Side-chain swaps in a nanobody against a Bacillus DJ-1/PfpI protein

A phenylalanine on one of the target's helices sits at the heart of this site, ringed by side chains from the binder. The target is a DJ-1/PfpI domain-containing protein from Bacillus, possibly just one domain of it, and the binder is a 115-residue nanobody. All structures and binding outcomes here are computational estimates, and none has been measured.

Target sequence: MKKILLFVYPTFAEFEITVATALLKKKYEIITAGLTKEMIISETGLQVQPHIELSEVRVEEYEGIIIPGGDEIHMKEAKPLFQLFVNFLSKEN

Starting nanobody: QVQLVESGGGLVQAGGSLRLSCAASGFVVNFPFYAWYRQAPGKEREWVAAISAAGGTSKYADSVKGRFTISRDNAKNTVYLQMNSLKPEDTAVYYCYVAGFISYWGQGTQVTVSA

A model of the two together, with the target as the first chain:
Amino acid sequence: MKKILLFVYPTFAEFEITVATALLKKKYEIITAGLTKEMIISETGLQVQPHIELSEVRVEEYEGIIIPGGDEIHMKEAKPLFQLFVNFLSKEN
Amino acid sequence: QVQLVESGGGLVQAGGSLRLSCAASGFVVNFPFYAWYRQAPGKEREWVAAISAAGGTSKYADSVKGRFTISRDNAKNTVYLQMNSLKPEDTAVYYCYVAGFISYWGQGTQVTVSA
Repeated sequence: MKKILLFVYPTFAEFEITVATALLKKKYEIITAGLTKEMIISETGLQVQPHIELSEVRVEEYEGIIIPGGDEIHMKEAKPLFQLFVNFLSKEN
Repeated sequence: QVQLVESGGGLVQAGGSLRLSCAASGFVVNFPFYAWYRQAPGKEREWVAAISAAGGTSKYADSVKGRFTISRDNAKNTVYLQMNSLKPEDTAVYYCYVAGFISYWGQGTQVTVSA
């Protein structure tokens, strides 16, 4: 089954993703990733346990990535995620 | 709902410069990463540049390195693409992109570089 990567991080705006993931689930397996496997608290307080951590992601296994909006001020550890984002961008020639 | 609106395209002579803008509006306007893509007639869409809003880190496709600069104004939720030393090969529709819950694309802005 084809997979979509959903990145989750503290205070991500989950309210925009619920409908999209429900629709995508019809064709794709949704895999959540975090910087670590530690539980994430969304903007509205939902508790989300990532399936995998960022270091486990292999770009070629996924059809795409979803990186929700959120409070960018607290994204100091964003460099590994940014590199992953660029890897997806360059893969999609 | 999120909207991305590109502007700043136009006709310019080779060697010239243009500055593209992408303004985000809607319910959520703070995204960690933004990108520019372009699509020339009869060709597949290609990635041009990306920026990490939080860290100020940017990356570029090899074809534009040294000529294009991506930047962001956090106060206005606007991303820019400064395009210098333009070549006819840069002629394309340029699109702003975020990888939100749905891939958000703008309507595009046309850049035409004449010899």

Numbering is sequential along each chain, not by an antibody scheme. That central residue is target Phe85, which forms a hydrophobic face with target Phe82, Val86 and Leu89. All three binding loops of the nanobody reach it, through Phe33 and Ala35 in CDR1, Ala50 in CDR2, and Tyr97 and Ala99 in CDR3. Each candidate is made from the best design so far, called the parent, and compared with it.

The short version for p.Thr57Leu: better predicted binding. In CDR2, the binder's Thr57 rests against target Phe82, while leucine keeps that contact and also reaches target Ala78 and Lys79. The binder's Ser52 loosens from target Phe82, but the longer, nonpolar side chain probably covers this helical patch better. The swap is carried forward.

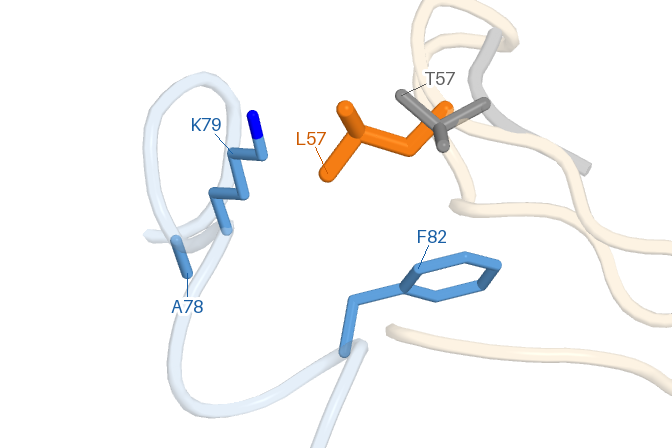
The p.Thr57Leu swap, with the old side chain in gray, the new one in orange, and target Ala78, Lys79 and Phe82 in blue. The close-ups each come from a single predicted structure, whose polar contacts are dashed; the text follows the consensus of the predictions, so the two can differ.

When p.Ala99Leu is introduced into the parent, predicted binding declines. The binder's Ala99 lies against target Ile67 and Phe85 and makes a backbone-to-backbone hydrogen bond with that isoleucine. Leucine keeps only the phenylalanine contact, and the backbone bond from binder Asn30 to target Gly70 also goes. The extra bulk may hold the main chains apart.

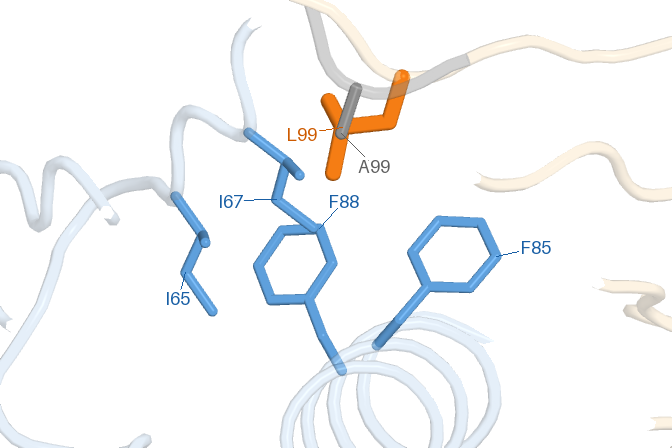
The p.Ala99Leu swap beside target Ile65, Ile67 and Phe85.

With p.Ala99Met, binding drops in the model. Methionine touches target Ile65 and Phe85, and binder Phe101 gains contact with target Glu16 and Ile17, but the backbone bond to target Ile67 is again missing. Even a flexible side chain seems too large here, and alanine stays.

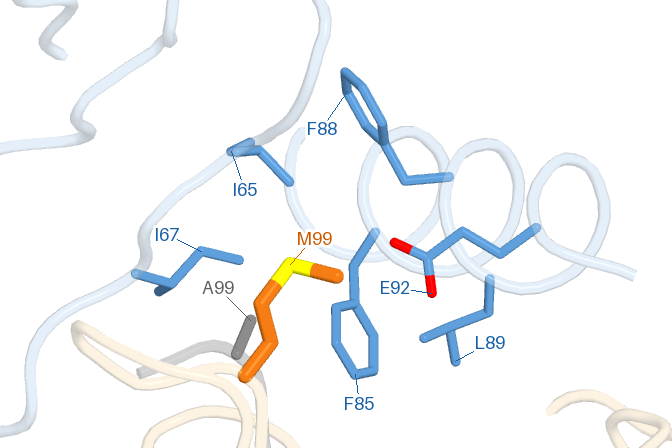
The p.Ala99Met swap among target Ile65, Ile67, Phe85 and Leu89.

For p.Ser52Phe/p.Ser58Thr/p.Gly100Thr/p.Phe101Tyr, the prediction is better binding. In CDR2, Ser52 only grazes target Phe82, whereas phenylalanine spreads over target Met75, Ala78, Lys79 and Phe82. Binder position 58 stays marginal. In CDR3, Thr100 brushes more of the target than glycine does, and Tyr101 keeps its predecessor's contact with target Ala20 but loses target Leu24. Burial of the new ring at position 52 is a plausible source of the gain, though the swaps arrive together and none can claim it. All four join the parent.

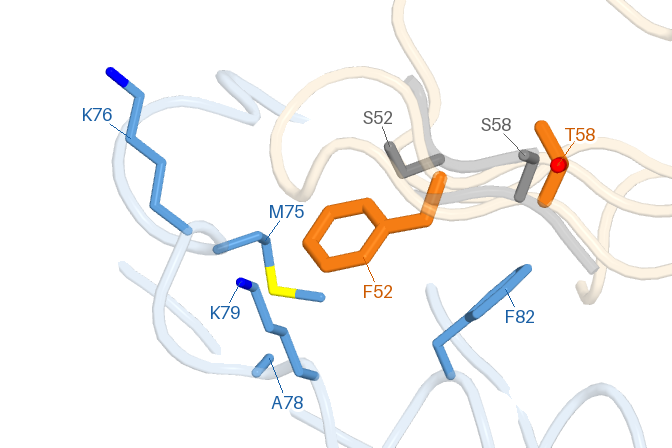
The p.Ser52Phe/p.Ser58Thr swaps with target Met75, Ala78, Lys79 and Phe82.

When p.Ser103Lys enters the parent, predicted binding improves. Neither residue at this CDR3 position touches the target steadily, so direct contacts do not explain the result. Elsewhere, binder Pro32, Ala53 and Leu57 pick up target Tyr9, Glu72 and Ala78, respectively, while the losses include a hydrogen bond from binder Tyr37 to target Glu92. The lysine is kept.

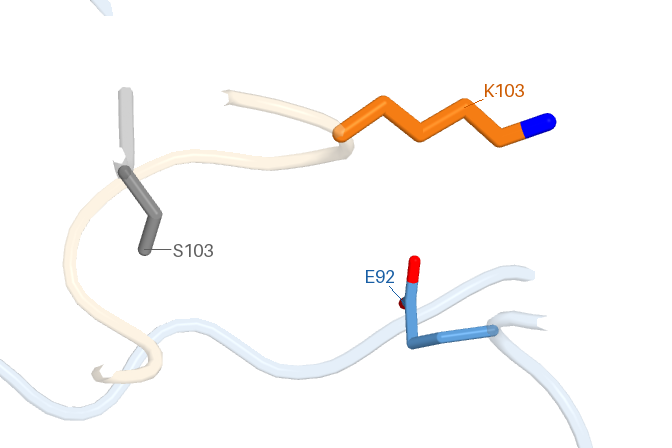
The p.Ser103Lys swap near target Glu92, with the old binder laid onto the new pose.

With p.Phe33Leu, modelled binding drops sharply. The binder's Phe33 nests among target Ile67, Leu81, Phe82 and Phe85, linking a loop to the helical face. With leucine, the nanobody cannot be placed reliably, so there are no new contacts to read. Leucine is also hydrophobic, which suggests that the ring's size and flat shape matter.

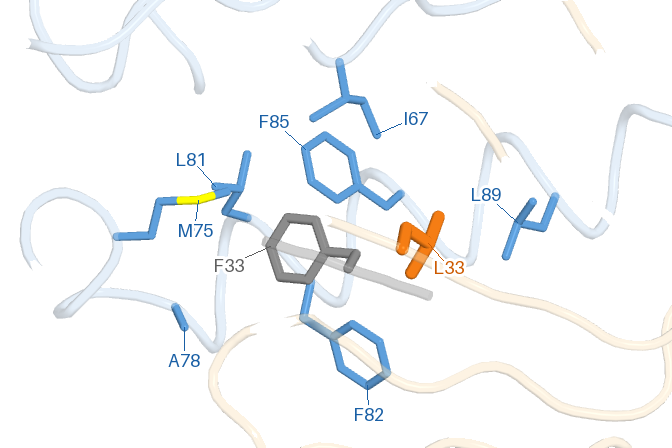
The p.Phe33Leu swap among target Ile67, Leu81, Phe82 and Phe85.

The short version for p.Ala99Leu, now in the updated parent: much worse predicted binding. Leucine touches target Ile65 and Phe85 but again gives up the backbone bond to target Ile67, and binder Phe27 and Val28 come off target Phe15. A new salt bridge from binder Lys103 to target Glu92 apparently cannot compensate.

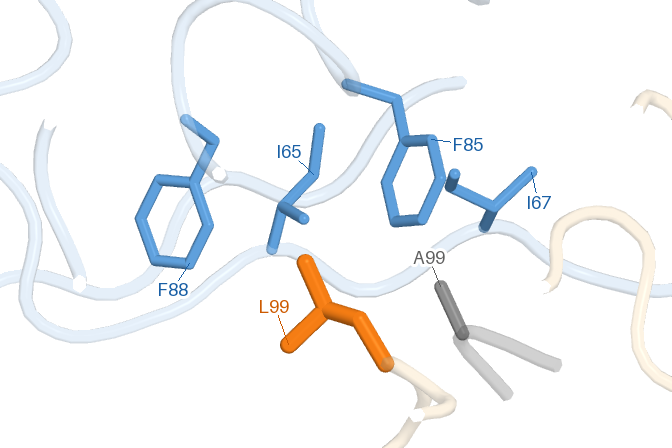
The p.Ala99Leu swap with target Ile65, Ile67, Phe85 and Phe88.

When p.Phe31Ser is introduced, predicted binding declines. In CDR1, Phe31 lies over target Gly69, where the lack of a side chain lets a ring approach the backbone. Serine instead hydrogen-bonds to the backbone of target Ile67, and binder Asn30 gains a backbone bond to target Gly69. However, binder Phe27 and Val28 lose target Phe15. The added polar bonds seem to be worth less than the packing they replace.

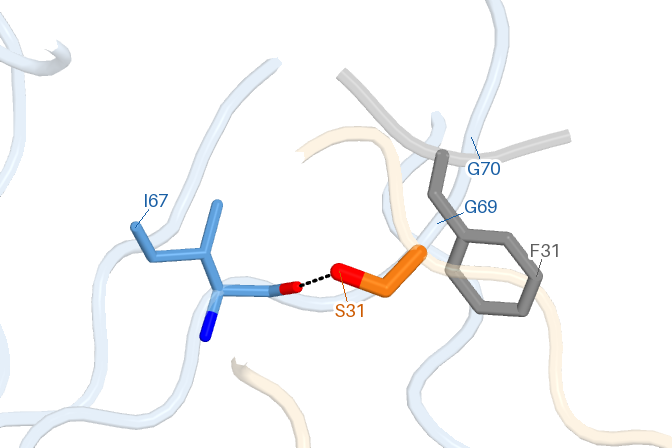
The p.Phe31Ser swap beside target Ile67, Gly69 and Gly70.

With p.Ala35Trp/p.Ala54His/p.Tyr97Gln/p.Ala99Met, computed binding falls steeply. In the parent, Ala35 and Tyr97 both meet target Phe85 and Leu89, Ala54 meets target Glu72, and Ala99 bonds to target Ile67. No dependable complex emerges for the candidate. Methionine is already unfavorable alone and tryptophan could crowd the same helix, but their shares cannot be separated from the others.

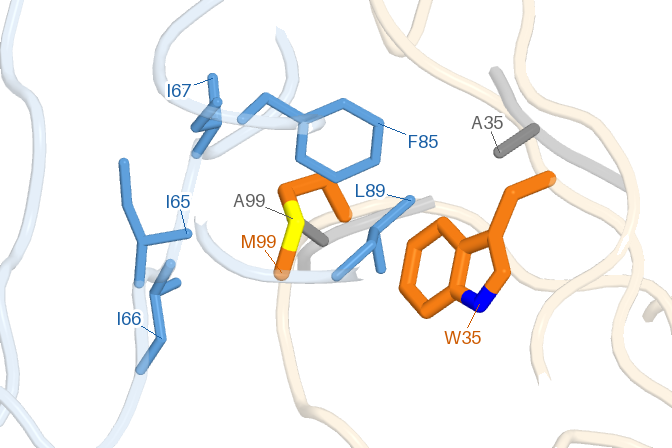
The p.Ala35Trp/p.Ala99Met swaps with target Ile67, Phe85 and Leu89.

For p.Phe27Val/p.Val28Asp/p.Ala35Gln/p.Ala53Ser, the prediction is much worse binding. The parent's Phe27 and Val28 cover target Phe15, with the valine also touching target Ala13, Glu16 and Gly69, while Ala35 faces target Phe85 and Ala53 faces target Glu72. The candidate's placement is uncertain. Repulsion between the new aspartate and target Glu16 is one possible cause among several.

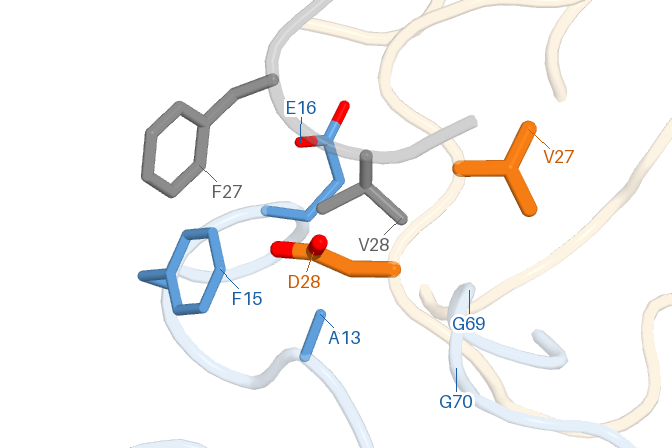
The p.Phe27Val/p.Val28Asp swaps laid onto the parent's pose, near target Ala13, Phe15 and Glu16.

When p.Gly55Ser goes into the parent, predicted binding declines. This CDR2 position has no stable target contact in either form, yet nearby binder Ala50, Ala53 and Leu57 lose target Phe85, Glu72 and Ala78, respectively, despite gains elsewhere. Glycine allows backbone angles that other residues disfavor, so serine may subtly reshape the loop.

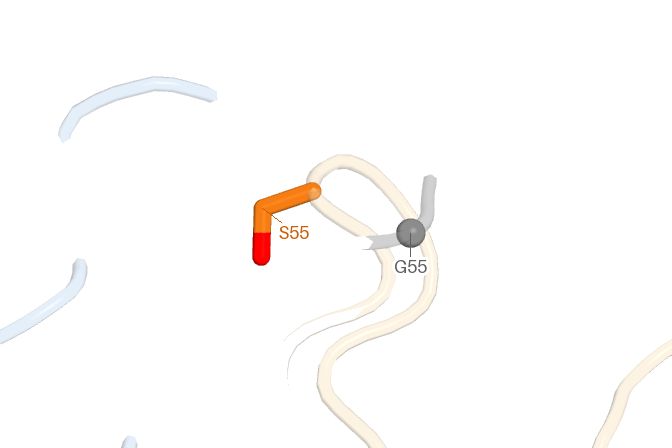
The p.Gly55Ser swap, with no target residue close enough to draw.

With p.Tyr34Phe/p.Ala35Ser/p.Ala53Pro/p.Lys59His, binding drops far in the model. The parent's Tyr34 only skims target Phe85, Ala35 and Ala53 have the partners just described, and Lys59 lies along target Phe82 and Val86. The candidate yields no trustworthy arrangement. Serine puts a hydroxyl against a hydrophobic face, proline constrains CDR2, and histidine lacks lysine's long carbon chain; any could contribute.

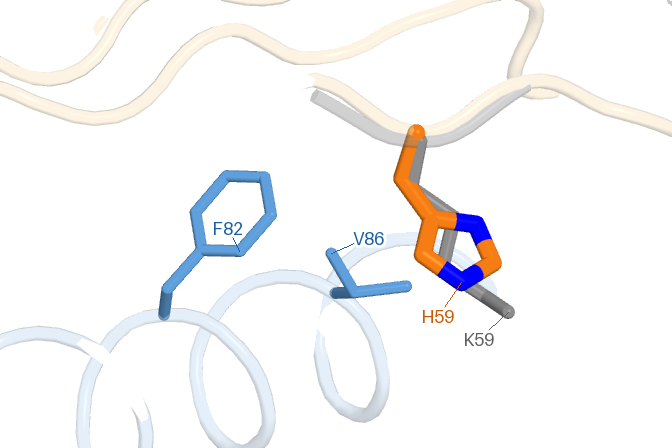
The p.Lys59His swap laid onto the parent's pose, beside target Phe82 and Val86.

The short version for p.Phe33Val/p.Ile51Phe/p.Thr100Met/p.Ile102Phe: much worse predicted binding. In the parent, Ile51 hardly reaches target Phe82, Thr100 touches target Glu16, and Ile102 sits against target Ile4, Gly64 and Ile66. The new complex is too uncertain to interpret. Removing the binder's Phe33 ring from its hydrophobic cluster is a natural suspect given the leucine result, but three enlarged side chains come with it.

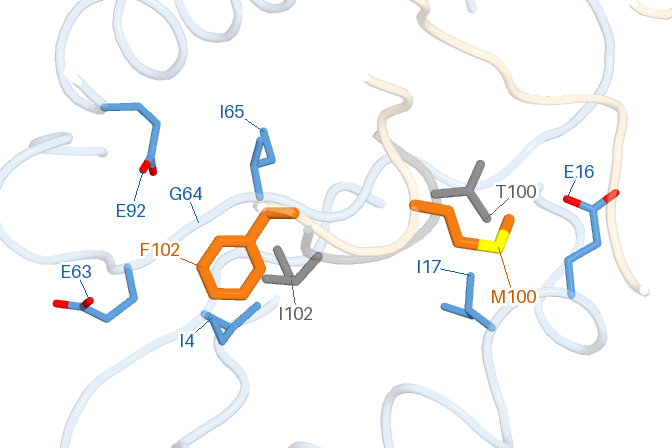
The p.Thr100Met/p.Ile102Phe swaps with target Ile4, Glu16, Ile17 and Gly64.

When p.Ile102Gly is introduced, predicted binding declines. Glycine leaves this CDR3 position without lasting contact, giving up target Ile4, Gly64 and Ile66. The likely cost is lost hydrophobic burial, perhaps together with a floppier loop.

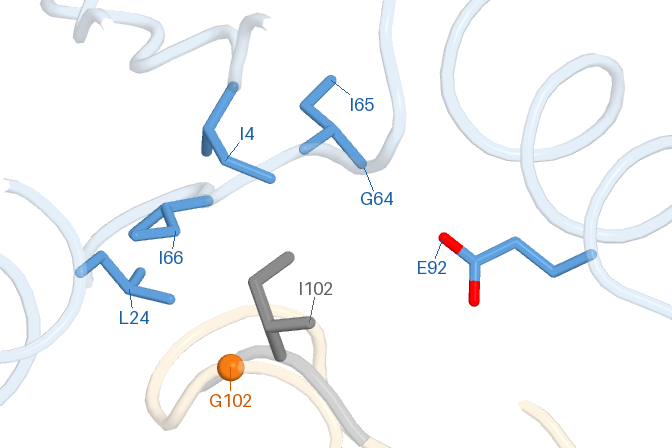
The p.Ile102Gly swap beside target Ile4, Gly64 and Ile66.

With p.Val28Ala/p.Phe31Gly/p.Ala35Leu/p.Ala54Ser, modelled binding falls sharply. The first two swaps trim the CDR1 side chains that cover target Gly69 and its surroundings, the third adds bulk opposite target Phe85 and Leu89, and the fourth adds a hydroxyl near target Glu72. The model finds no convincing fit, so a mix of lost packing and crowding remains a guess.

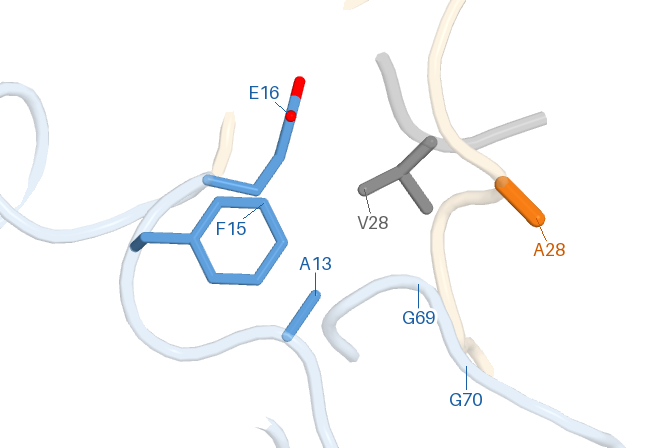
The p.Val28Ala swap laid onto the parent's pose, near target Ala13, Phe15, Glu16 and Gly69.

For p.Ala99Lys, the prediction is much worse binding. Lysine hydrogen-bonds to the backbone of target Ile65, but alanine's bond to target Ile67 and its packing against target Phe85 disappear. Binder Ala35 also loses that phenylalanine, although binder Lys103 gains a salt bridge to target Glu92. Size again looks like the problem, possibly compounded by a charge in nonpolar surroundings.

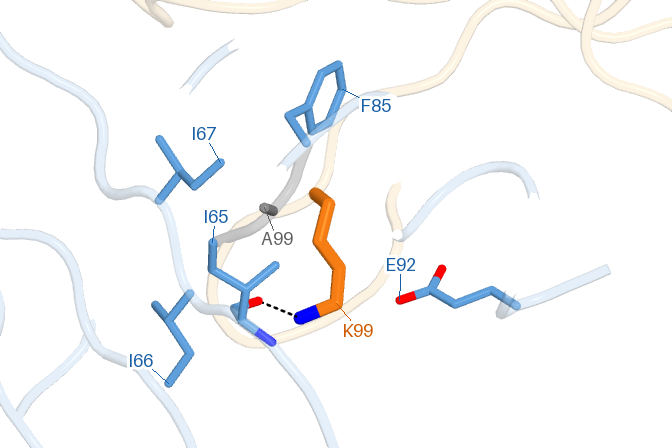
The p.Ala99Lys swap among target Ile65, Ile67, Phe85 and Glu92.

When p.Pro32Ser/p.Phe33Ile/p.Phe52Leu/p.Ala53Val enters the parent, predicted binding declines steeply. The parent's Pro32 touches target Tyr9, Ile67 and Met75, next to the cluster that holds binder Phe33, while its Phe52 and Ala53 share target Glu72. No reliable binding geometry results. Losing two aromatic rings and a rigid proline could undermine both loops, though no single swap can be blamed.

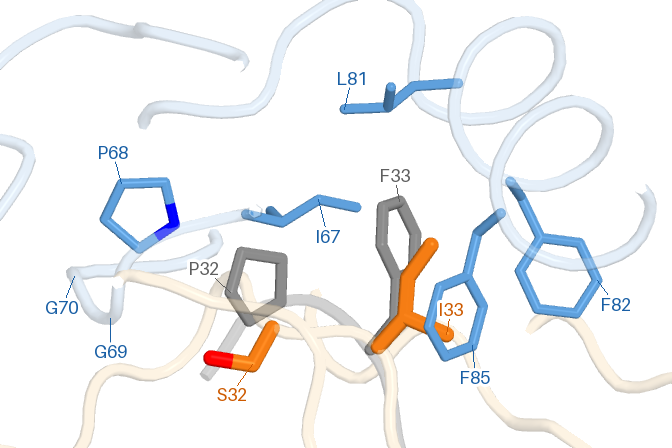
The p.Pro32Ser/p.Phe33Ile swaps laid onto the parent's pose, with target Ile67, Leu81, Phe82 and Phe85.

With p.Phe52Leu alone, computed binding drops. In the current parent, Phe52 covers target Glu72, Met75 and Ala78. Leucine touches target Phe82 instead, and binder Ala53 and Leu57 lose target Glu72 and Ala78, respectively. This supports the idea that the broad ring helps seat CDR2.

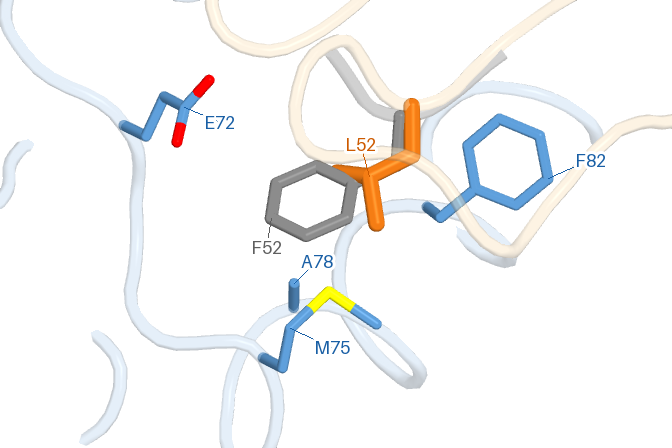
The p.Phe52Leu swap with target Glu72, Met75, Ala78 and Phe82.

The short version for p.Phe33Trp: much worse predicted binding. Where phenylalanine fits among target Ile67, Leu81, Phe82 and Phe85, tryptophan leaves the nanobody without a credible placement. Since both smaller leucine and larger tryptophan fare badly, this pocket appears to select for shape.

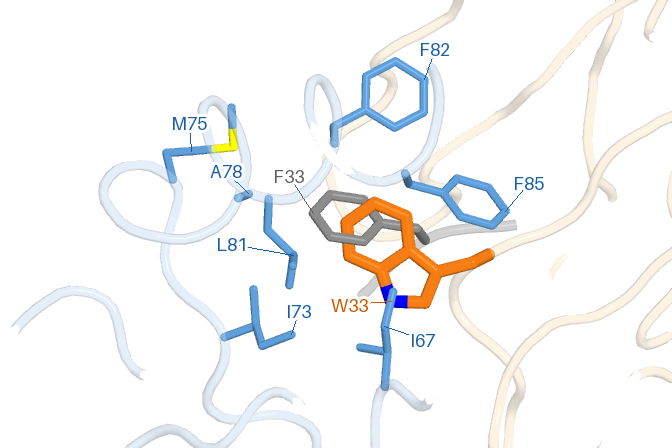
The p.Phe33Trp swap among target Ile67, Met75, Leu81, Phe82 and Phe85.

The best design overall carries p.Ser52Phe/p.Thr57Leu/p.Ser58Thr/p.Gly100Thr/p.Phe101Tyr/p.Ser103Lys. It is predicted to bind far better than the start, and its interface is modelled with confidence.

Final nanobody: QVQLVESGGGLVQAGGSLRLSCAASGFVVNFPFYAWYRQAPGKEREWVAAIFAAGGLTKYADSVKGRFTISRDNAKNTVYLQMNSLKPEDTAVYYCYVATYIKYWGQGTQVTVSA

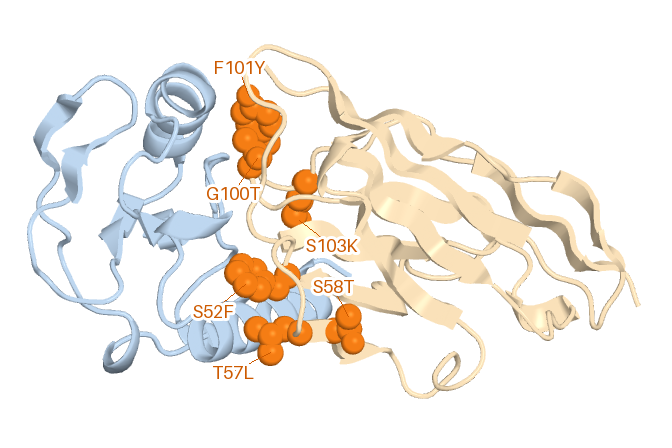
The whole final complex, with the target in pale blue, the binder in pale orange, and side chains that differ from the start as orange spheres.

The predictions favor a binder that covers the target's hydrophobic helical face while pairing closely with the backbone at target Ile67 and Gly70. In the binder's center, that means phenylalanine at 33 and a small alanine at 99. Around them, the predictions favor phenylalanine at 31 and 52, leucine at 57 and isoleucine at 102, all supplying nonpolar packing. They also prefer glycine at 55 and lysine at 103 to serine, for reasons direct contacts do not reveal. Binder Phe27, Val28, Pro32, Ala35, Lys59 and Tyr97 line the interface too, but they are changed only in groups, so their individual needs remain open.

The swaps to avoid, by these predictions, add bulk at binder position 99, resize the ring at 33, or strip nonpolar surface from 31, 52 or 102. In these candidates, a new hydrogen bond or salt bridge does not make up for the loss of a close fit.